Nanobody designs against an HK97 gp10 family phage protein

The target is an HK97 gp10 family phage protein from Actinoplanes, possibly a single domain of it: MDELRIDTTEVGKLAAQIDHAVEVLPREIRAVVQRGAFNIKRDAQKRIGRGPYLPAYARSISYDSRETPTGAWAEIGPDKDRPQGPLGNILEYGSPGRAPIPHLAPALAAEAPRFEKALEDVVLKALGL

The starting nanobody, numbered sequentially along its chain, is: QVQLQESGGGLVQAGGSLRLSCAASGNISSVHLMGWYRQAPGKERELVASIFRSGRTNYADSVKGRFTISRDNAKNTVYLQMNSLKPEDTAVYYCAADVLFISGDGLRVDGPYDYWGQGTQVTVSS

A model of the two together, with the target as the first chain:
Amino acid sequence: MDELRIDTTEVGKLAAQIDHAVEVLPREIRAVVQRGAFNIKRDAQKRIGRGPYLPAYARSISYDSRETPTGAWAEIGPDKDRPQGPLGNILEYGSPGRAPIPHLAPALAAEAPRFEKALEDVVLKALGL
Amino acid sequence: QVQLQESGGGLVQAGGSLRLSCAASGNISSVHLMGWYRQAPGKERELVASIFRSGRTNYADSVKGRFTISRDNAKNTVYLQMNSLKPEDTAVYYCAADVLFISGDGLRVDGPYDYWGQGTQVTVSS
Repeated sequence: MDELRIDTTEVGKLAAQIDHAVEVLPREIRAVVQRGAFNIKRDAQKRIGRGPYLPAYARSISYDSRETPTGAWAEIGPDKDRPQGPLGNILEYGSPGRAPIPHLAPALAAEAPRFEKALEDVVLKALGL
Repeated sequence: QVQLQESGGGLVQAGGSLRLSCAASGNISSVHLMGWYRQAPGKERELVASIFRSGRTNYADSVKGRFTISRDNAKNTVYLQMNSLKPEDTAVYYCAADVLFISGDGLRVDGPYDYWGQGTQVTVSS
């Protein structure tokens, strides 16, 4: 007799495990995301440095982060409302006649291994793995 | 926006083998944690095996030594090699994933248990 059913009692136990993870993980994941975003910001500021024509650009690099029901995200980059912040795309990618000075993409790539390890640790703990 | 597609289920004799696949697709750059869960009739869904992007694995005691989870990070695909199958392994097998997006100016983490496949039936006959 082929029976393919989800027992509502059994789903309830799994749902309680998921509910606990959803309750505690967003805060833990946000902390990991915030640390990663801070590290990327600092690294990007170091990579772009200071120049005679970019006295304020590095200080325009910031991040903002948010918690979602199941996770977190952050954006890292120049704040266009700060001095020289609008230069970000031209500096990162270049333009006709201007060589790029990559700083955000390489900073993200350099942080990725640490970020993935930190994320693994909090997920392992929260899920009891 | 993210889709998980399982394949490889079917009917097999006890002592036989099956290989399940789960491919993640959509707007993702990487999948951090993927795993297999199963639910037999009248039982709760249980973790069978999971694997992190790092390669760290975890197995249910009931499948250790018989099942092997592996992954191909470039394809965002996870595999479950199931050997020495027993009638007790009969269940619907579900793939689940966390996803991680990495962009030039952002970090995003969704999960855990946010993305599930539709399930694939594995039936082990005596």

All structures and changes in binding described here are computed predictions, not measurements.

1. Do G111->L and D114->Y, both in CDR3, strengthen the starting nanobody's binding? No, predicted binding gets weaker. Originally, G111 forms a backbone-to-backbone hydrogen bond with target T70, and D114 rests against the same residue. The new design cannot be placed reliably on the target, so its contacts are unknown. The starting nanobody remains the current lead.

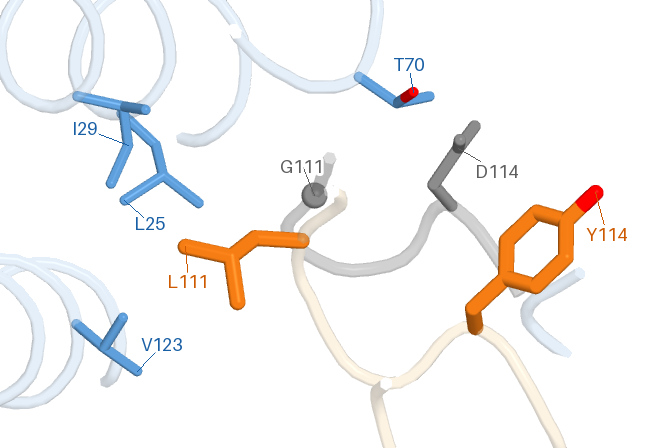
G111->L and D114->Y near target L25, I29, T70 and V123, with old side chains in gray, new ones in orange and target residues in blue. In every panel, a dashed line is a polar contact in that particular model; a bond that most other predictions lack is treated as absent in the text.

2. What is G111->L alone likely to do to binding? Likely diminish it. Again no dependable pose emerges, so the leucine is enough to cause trouble. Glycine has no side chain and can adopt unusual backbone angles, and either property may matter beside target T70. The current lead stays.

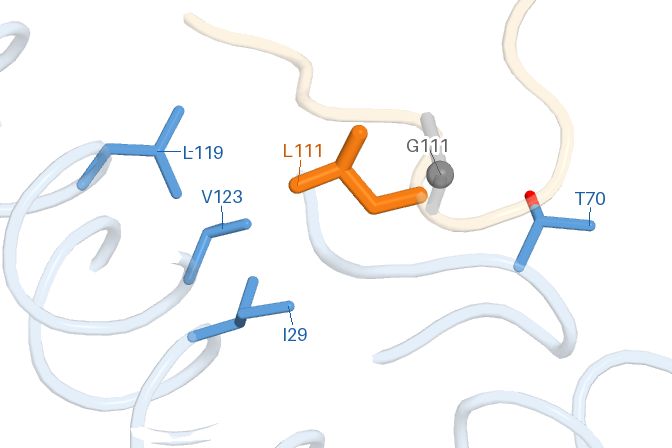
G111->L near target I29, T70, L119 and V123.

3. True or false: with L100->I and D114->Y in CDR3, the nanobody binds less well than the current lead. False; it is predicted to bind better. The pose shifts, and position 100 moves from target F115 and E116 to the hydrophobic L119 and V123. Y114 leaves target T70 and grazes L4 and A21. Binder R56 gains a salt bridge to target D121 and binder D110 a hydrogen bond to T70, while binder D105 loses its backbone bond to I76. Neither substitution can take sole credit, and both carry forward in the new current lead.

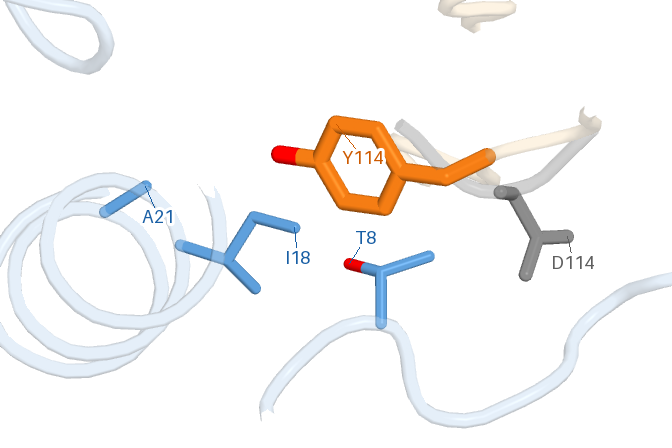
D114->Y near target T8, I18 and A21, with the old binder overlaid on the new pose.

4. Do F101->L and Y114->E in CDR3 strengthen binding? No, modelled binding weakens. Neither residue at 101 has a lasting contact with the target. E114 gives up tyrosine's light touch on target L4 and A21 and only brushes T70. An acid may suit that nonpolar patch poorly, though the substitutions are not tested separately. Both are dropped.

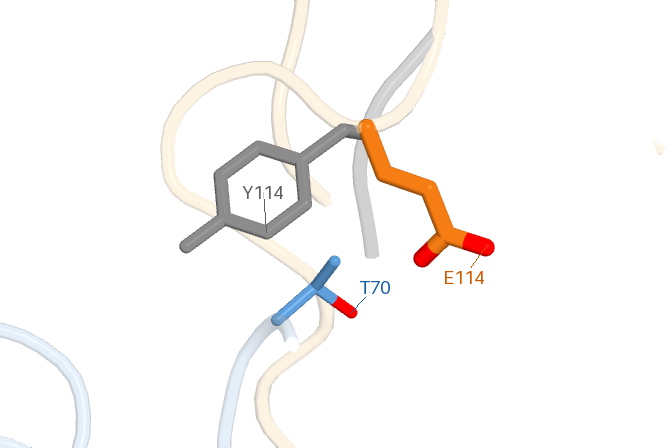
Y114->E near target T70, with the old binder overlaid on the new pose.

5. What is D98->I in CDR3 likely to do to binding? Likely enhance it. The aspartate only skims target V123 and L127, whereas isoleucine settles against L127. Replacing a charge with a hydrocarbon beside this hydrophobic helix face plausibly explains the gain. Binder I100 and P112 also reach target I29, and Y114 reaches V22, although I100 and V109 lose target L119. This design becomes the current lead.

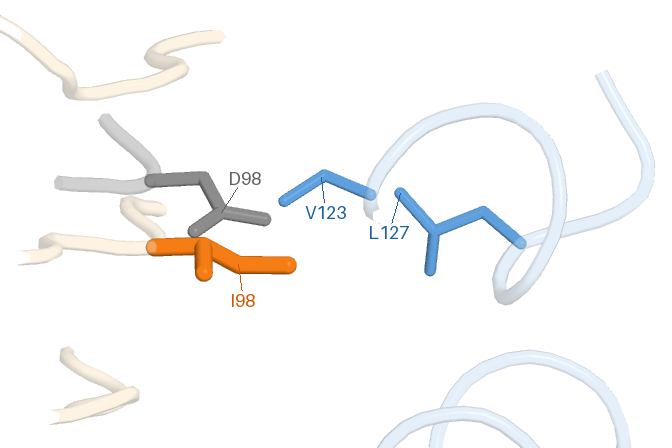
D98->I beside target V123 and L127.

6. True or false: with Y113->L and Y114->F in CDR3, the nanobody binds less well. True, it is predicted to bind far less well. Position 113 loses its faint contact with target T70, while F114 meets target V22 as tyrosine does. In CDR1, S30 loses its hydrogen bond to target E116, and V31 loses E116 and L119. The small changes at the substituted sites do not explain so large a drop. Neither substitution is kept.

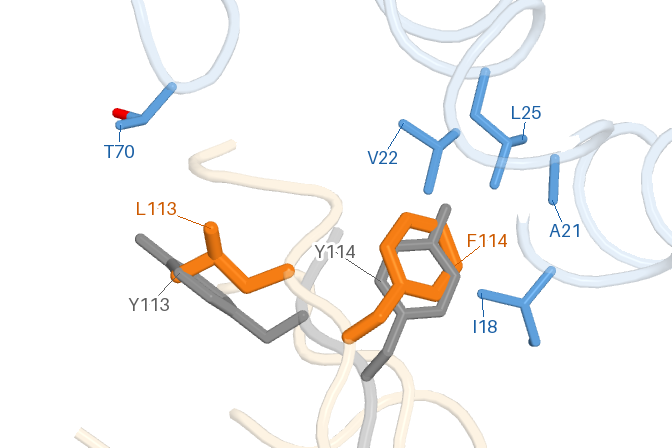
Y113->L and Y114->F with target I18, A21, V22, L25 and T70.

7. Do F52->M and N58->R in CDR2 strengthen binding? No, computed binding gets weaker. Methionine keeps phenylalanine's contacts with target E120, V123 and L124. Arginine stays against target L129 and adds a hydrogen bond to its backbone, and binder S54 gains a backbone bond to E120. However, binder S30 and V31 again lose their hold on the target, which may outweigh the new bonds. The current lead stands.

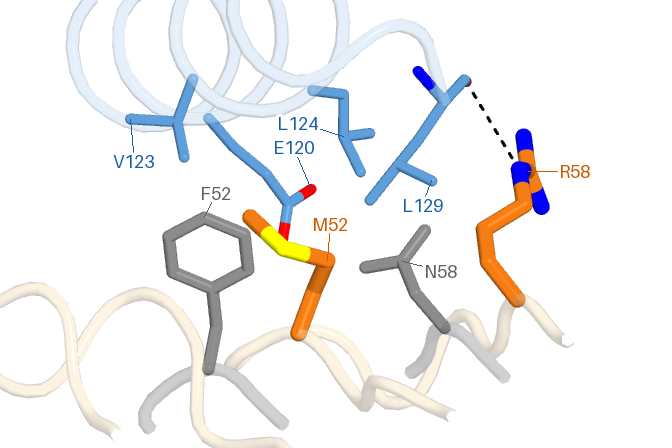
F52->M and N58->R beside target E120, V123, L124 and L129.

8. What is F52->L likely to do to binding? Likely nothing much. Leucine keeps target E120 and L124 but lets go of V123, which binder L33 and I98 now cover. Framework W116 gains target I18, while binder S30 loses its bond to E116 and R56 its salt bridge to E120. Gains and losses seem to balance, suggesting that the aromatic ring is dispensable. The current lead keeps F52.

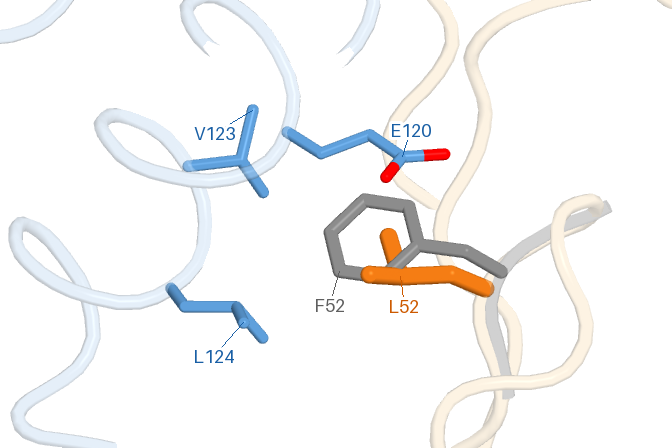
F52->L beside target E120, V123 and L124.

9. True or false: with G111->R in CDR3, the nanobody binds less well. True, predicted binding is much weaker. Arginine preserves the backbone bond to target T70 and even lies against that residue, but binder I100 loses target I29 and I102 loses F115. Together with the leucine result, this suggests that a large side chain here disturbs how CDR3 sits. Glycine stays.

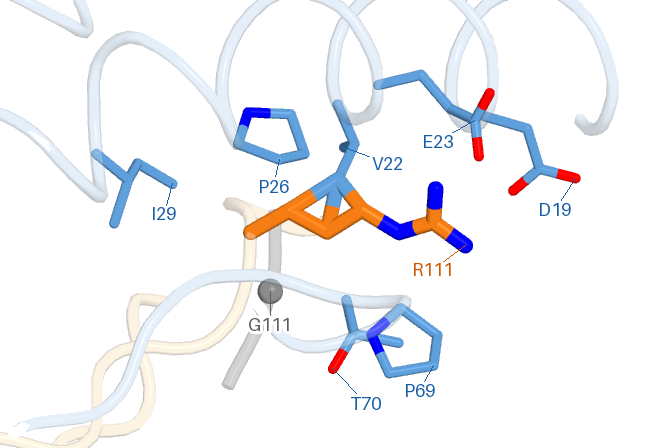
G111->R among target V22, P26, I29, P69 and T70.

10. Do V31->I in CDR1 and V109->I in CDR3 strengthen binding? No, modelled binding falls sharply. V31 lies against target E116 and L119, but I31 finds no stable partner. I109 retains valine's contacts with target I29, V33 and F115 and its backbone bond to A72. Binder S30, N58 and I100 lose target E116, L129 and I29, respectively. Either added methyl group could upset a close fit, so both valines remain.

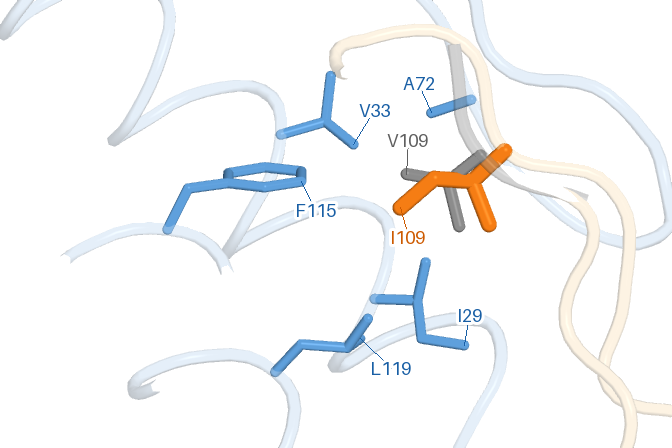
V109->I among target I29, V33, A72, F115 and L119.

11. What is N58->D in CDR2 likely to do to binding? Likely diminish it. Asparagine sits against target L129, whereas aspartate merely grazes L124. Binder R56 gains target L124, but S30 and V31 lose their contacts around E116. A negative charge may be unwelcome beside these leucines at the end of the target chain. The current lead is unchanged.

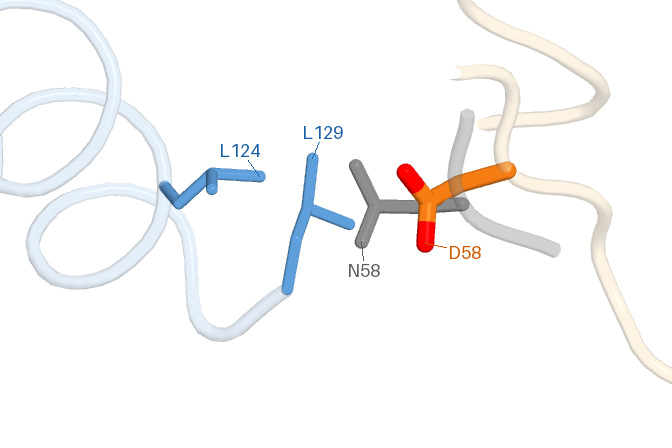
N58->D near target L124 and L129.

12. True or false: with R56->N in CDR2 and G111->L in CDR3, the nanobody binds less well. True, it is expected to bind far less well. No reliable pose is found. Asparagine cannot form R56's salt bridges with target E120 and D121, but G111->L already unsettles an earlier design by itself, so the cost of R56->N is unknown. Neither is kept.

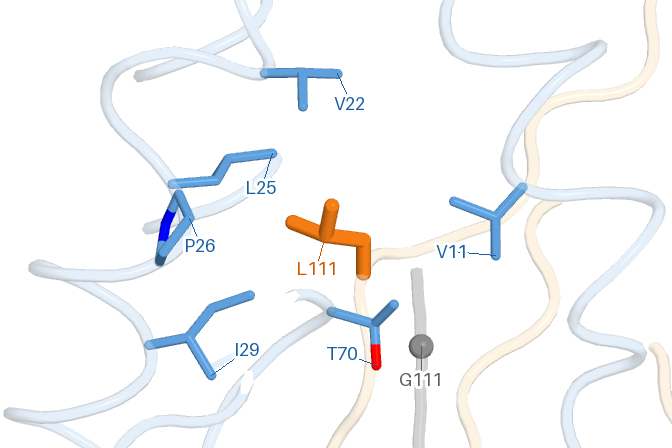
G111->L among target V22, L25, P26, I29 and T70.

13. Do S50->L and N58->F in CDR2 strengthen binding? No, predicted binding is much weaker. Serine brushes target L129, and leucine only adds a faint touch on L127. F58 meets L129 as asparagine does. Binder L107 gains target V33, while R56 stops lying against E120. The extra hydrophobic bulk finds little new surface, but the contacts leave the size of the loss unexplained. The current lead holds.

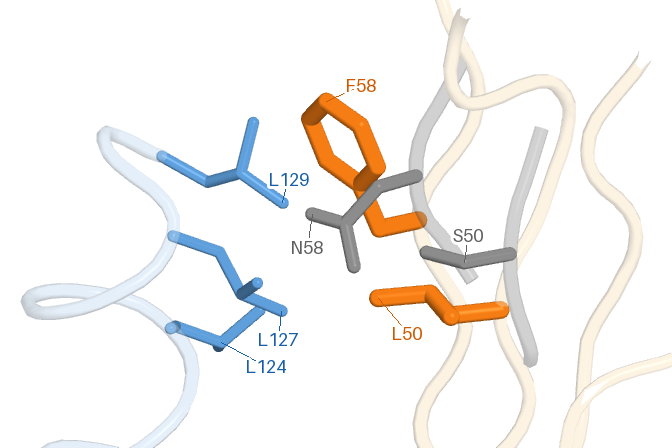
S50->L and N58->F near target L124, L127 and L129.

14. What are S30->I in CDR1 and D110->G in CDR3 likely to do to binding? Likely diminish it. I30 touches target E116 but cannot make serine's side-chain hydrogen bond. G110 loses aspartate's hydrogen bond to target T70 and only skims T70 and G71. Binder W116 gains target I18, apparently too little to offset the lost polar contacts. Both substitutions are discarded.

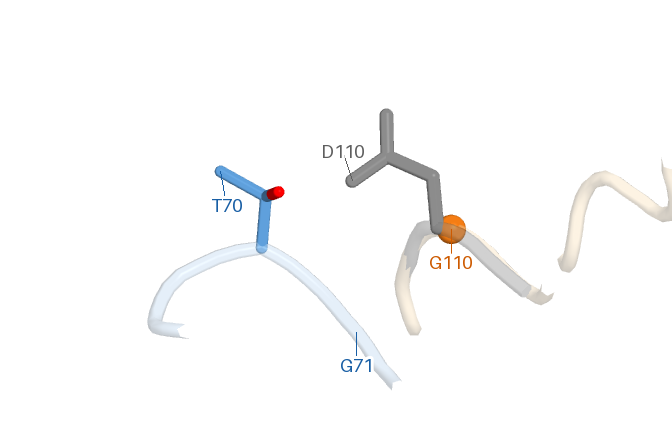
D110->G beside target T70 and G71.

15. True or false: with R56->K in CDR2 and Y114->S in CDR3, the nanobody binds less well. True, computed binding weakens. Lysine keeps the positive charge but rests on target L124, without arginine's salt bridges to E120 and D121 or its closeness to the like-charged K117. S114 keeps target V22 and hydrogen-bonds to D19. Binder I98 gains target I18 and P112 gains V22 and P26, while S30 loses E116. The missing salt bridges are a plausible cause, though the smaller residue at 114 may contribute. The current lead stays.

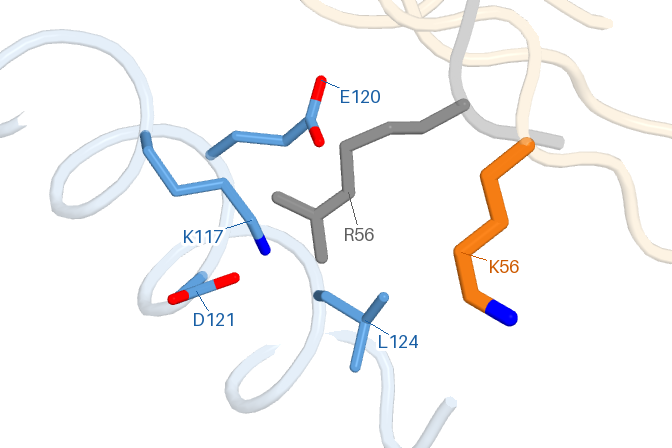
R56->K near target K117, E120, D121 and L124.

16. Do L33->E in CDR1 and F52->V in CDR2 strengthen binding? Yes, they are predicted to strengthen it. L33 only grazes target V123 and L127, whereas E33 lies against both, presumably through its nonpolar stem. V52 keeps target E120 and L124 and releases V123. Framework Y37 and R45 gain target A15, and L47 gains Q17, while binder S30 loses its bond to E116 and R56 some contact with E120. The smaller valine may let the nanobody settle differently, but the two effects cannot be separated. Both carry forward.

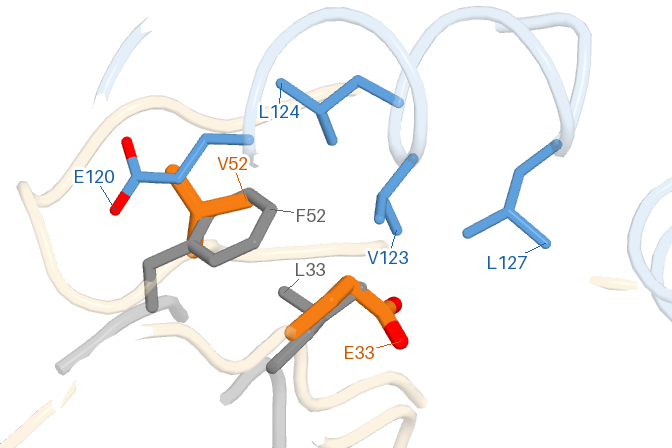
L33->E and F52->V beside target E120, V123, L124 and L127.

This design is the best overall, with a confidently modelled interface and far better predicted binding than the start. It carries L33->E, F52->V, D98->I, L100->I and D114->Y: QVQLQESGGGLVQAGGSLRLSCAASGNISSVHEMGWYRQAPGKERELVASIVRSGRTNYADSVKGRFTISRDNAKNTVYLQMNSLKPEDTAVYYCAAIVIFISGDGLRVDGPYYYWGQGTQVTVSS

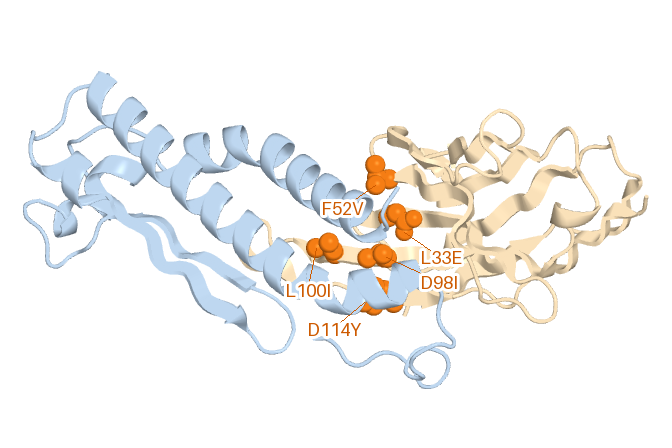
The final complex, with the target in pale blue, the binder in pale orange and the side chains that differ from the start as orange spheres.

The predictions favor a CDR3 that pairs its backbone with the target while covering the hydrophobic helices. Binder L107, V109 and G111 make backbone bonds to target A74, A72 and T70, and D110 adds a hydrogen bond to T70. Aliphatic side chains at binder 100, 102, 107 and 109 cover target I29, V33, I40, F115 and L119, while Y114 and W116 meet the patch around I18 and V22. The clearest single gain comes from isoleucine in place of aspartate at binder 98, facing target V123 and L127.

Along that same target helix, the predictions favor V31 against E116 and L119, E33 paired with a compact V52 around V123 and L124, and S54 and R56 as polar partners for E120 and D121. They argue against large side chains at binder 111 and against aspartate at 58, where asparagine fares best of the residues tried. Replacing V31, R56, V109, D110, Y113 or Y114 also looks risky, although that evidence comes only from paired substitutions.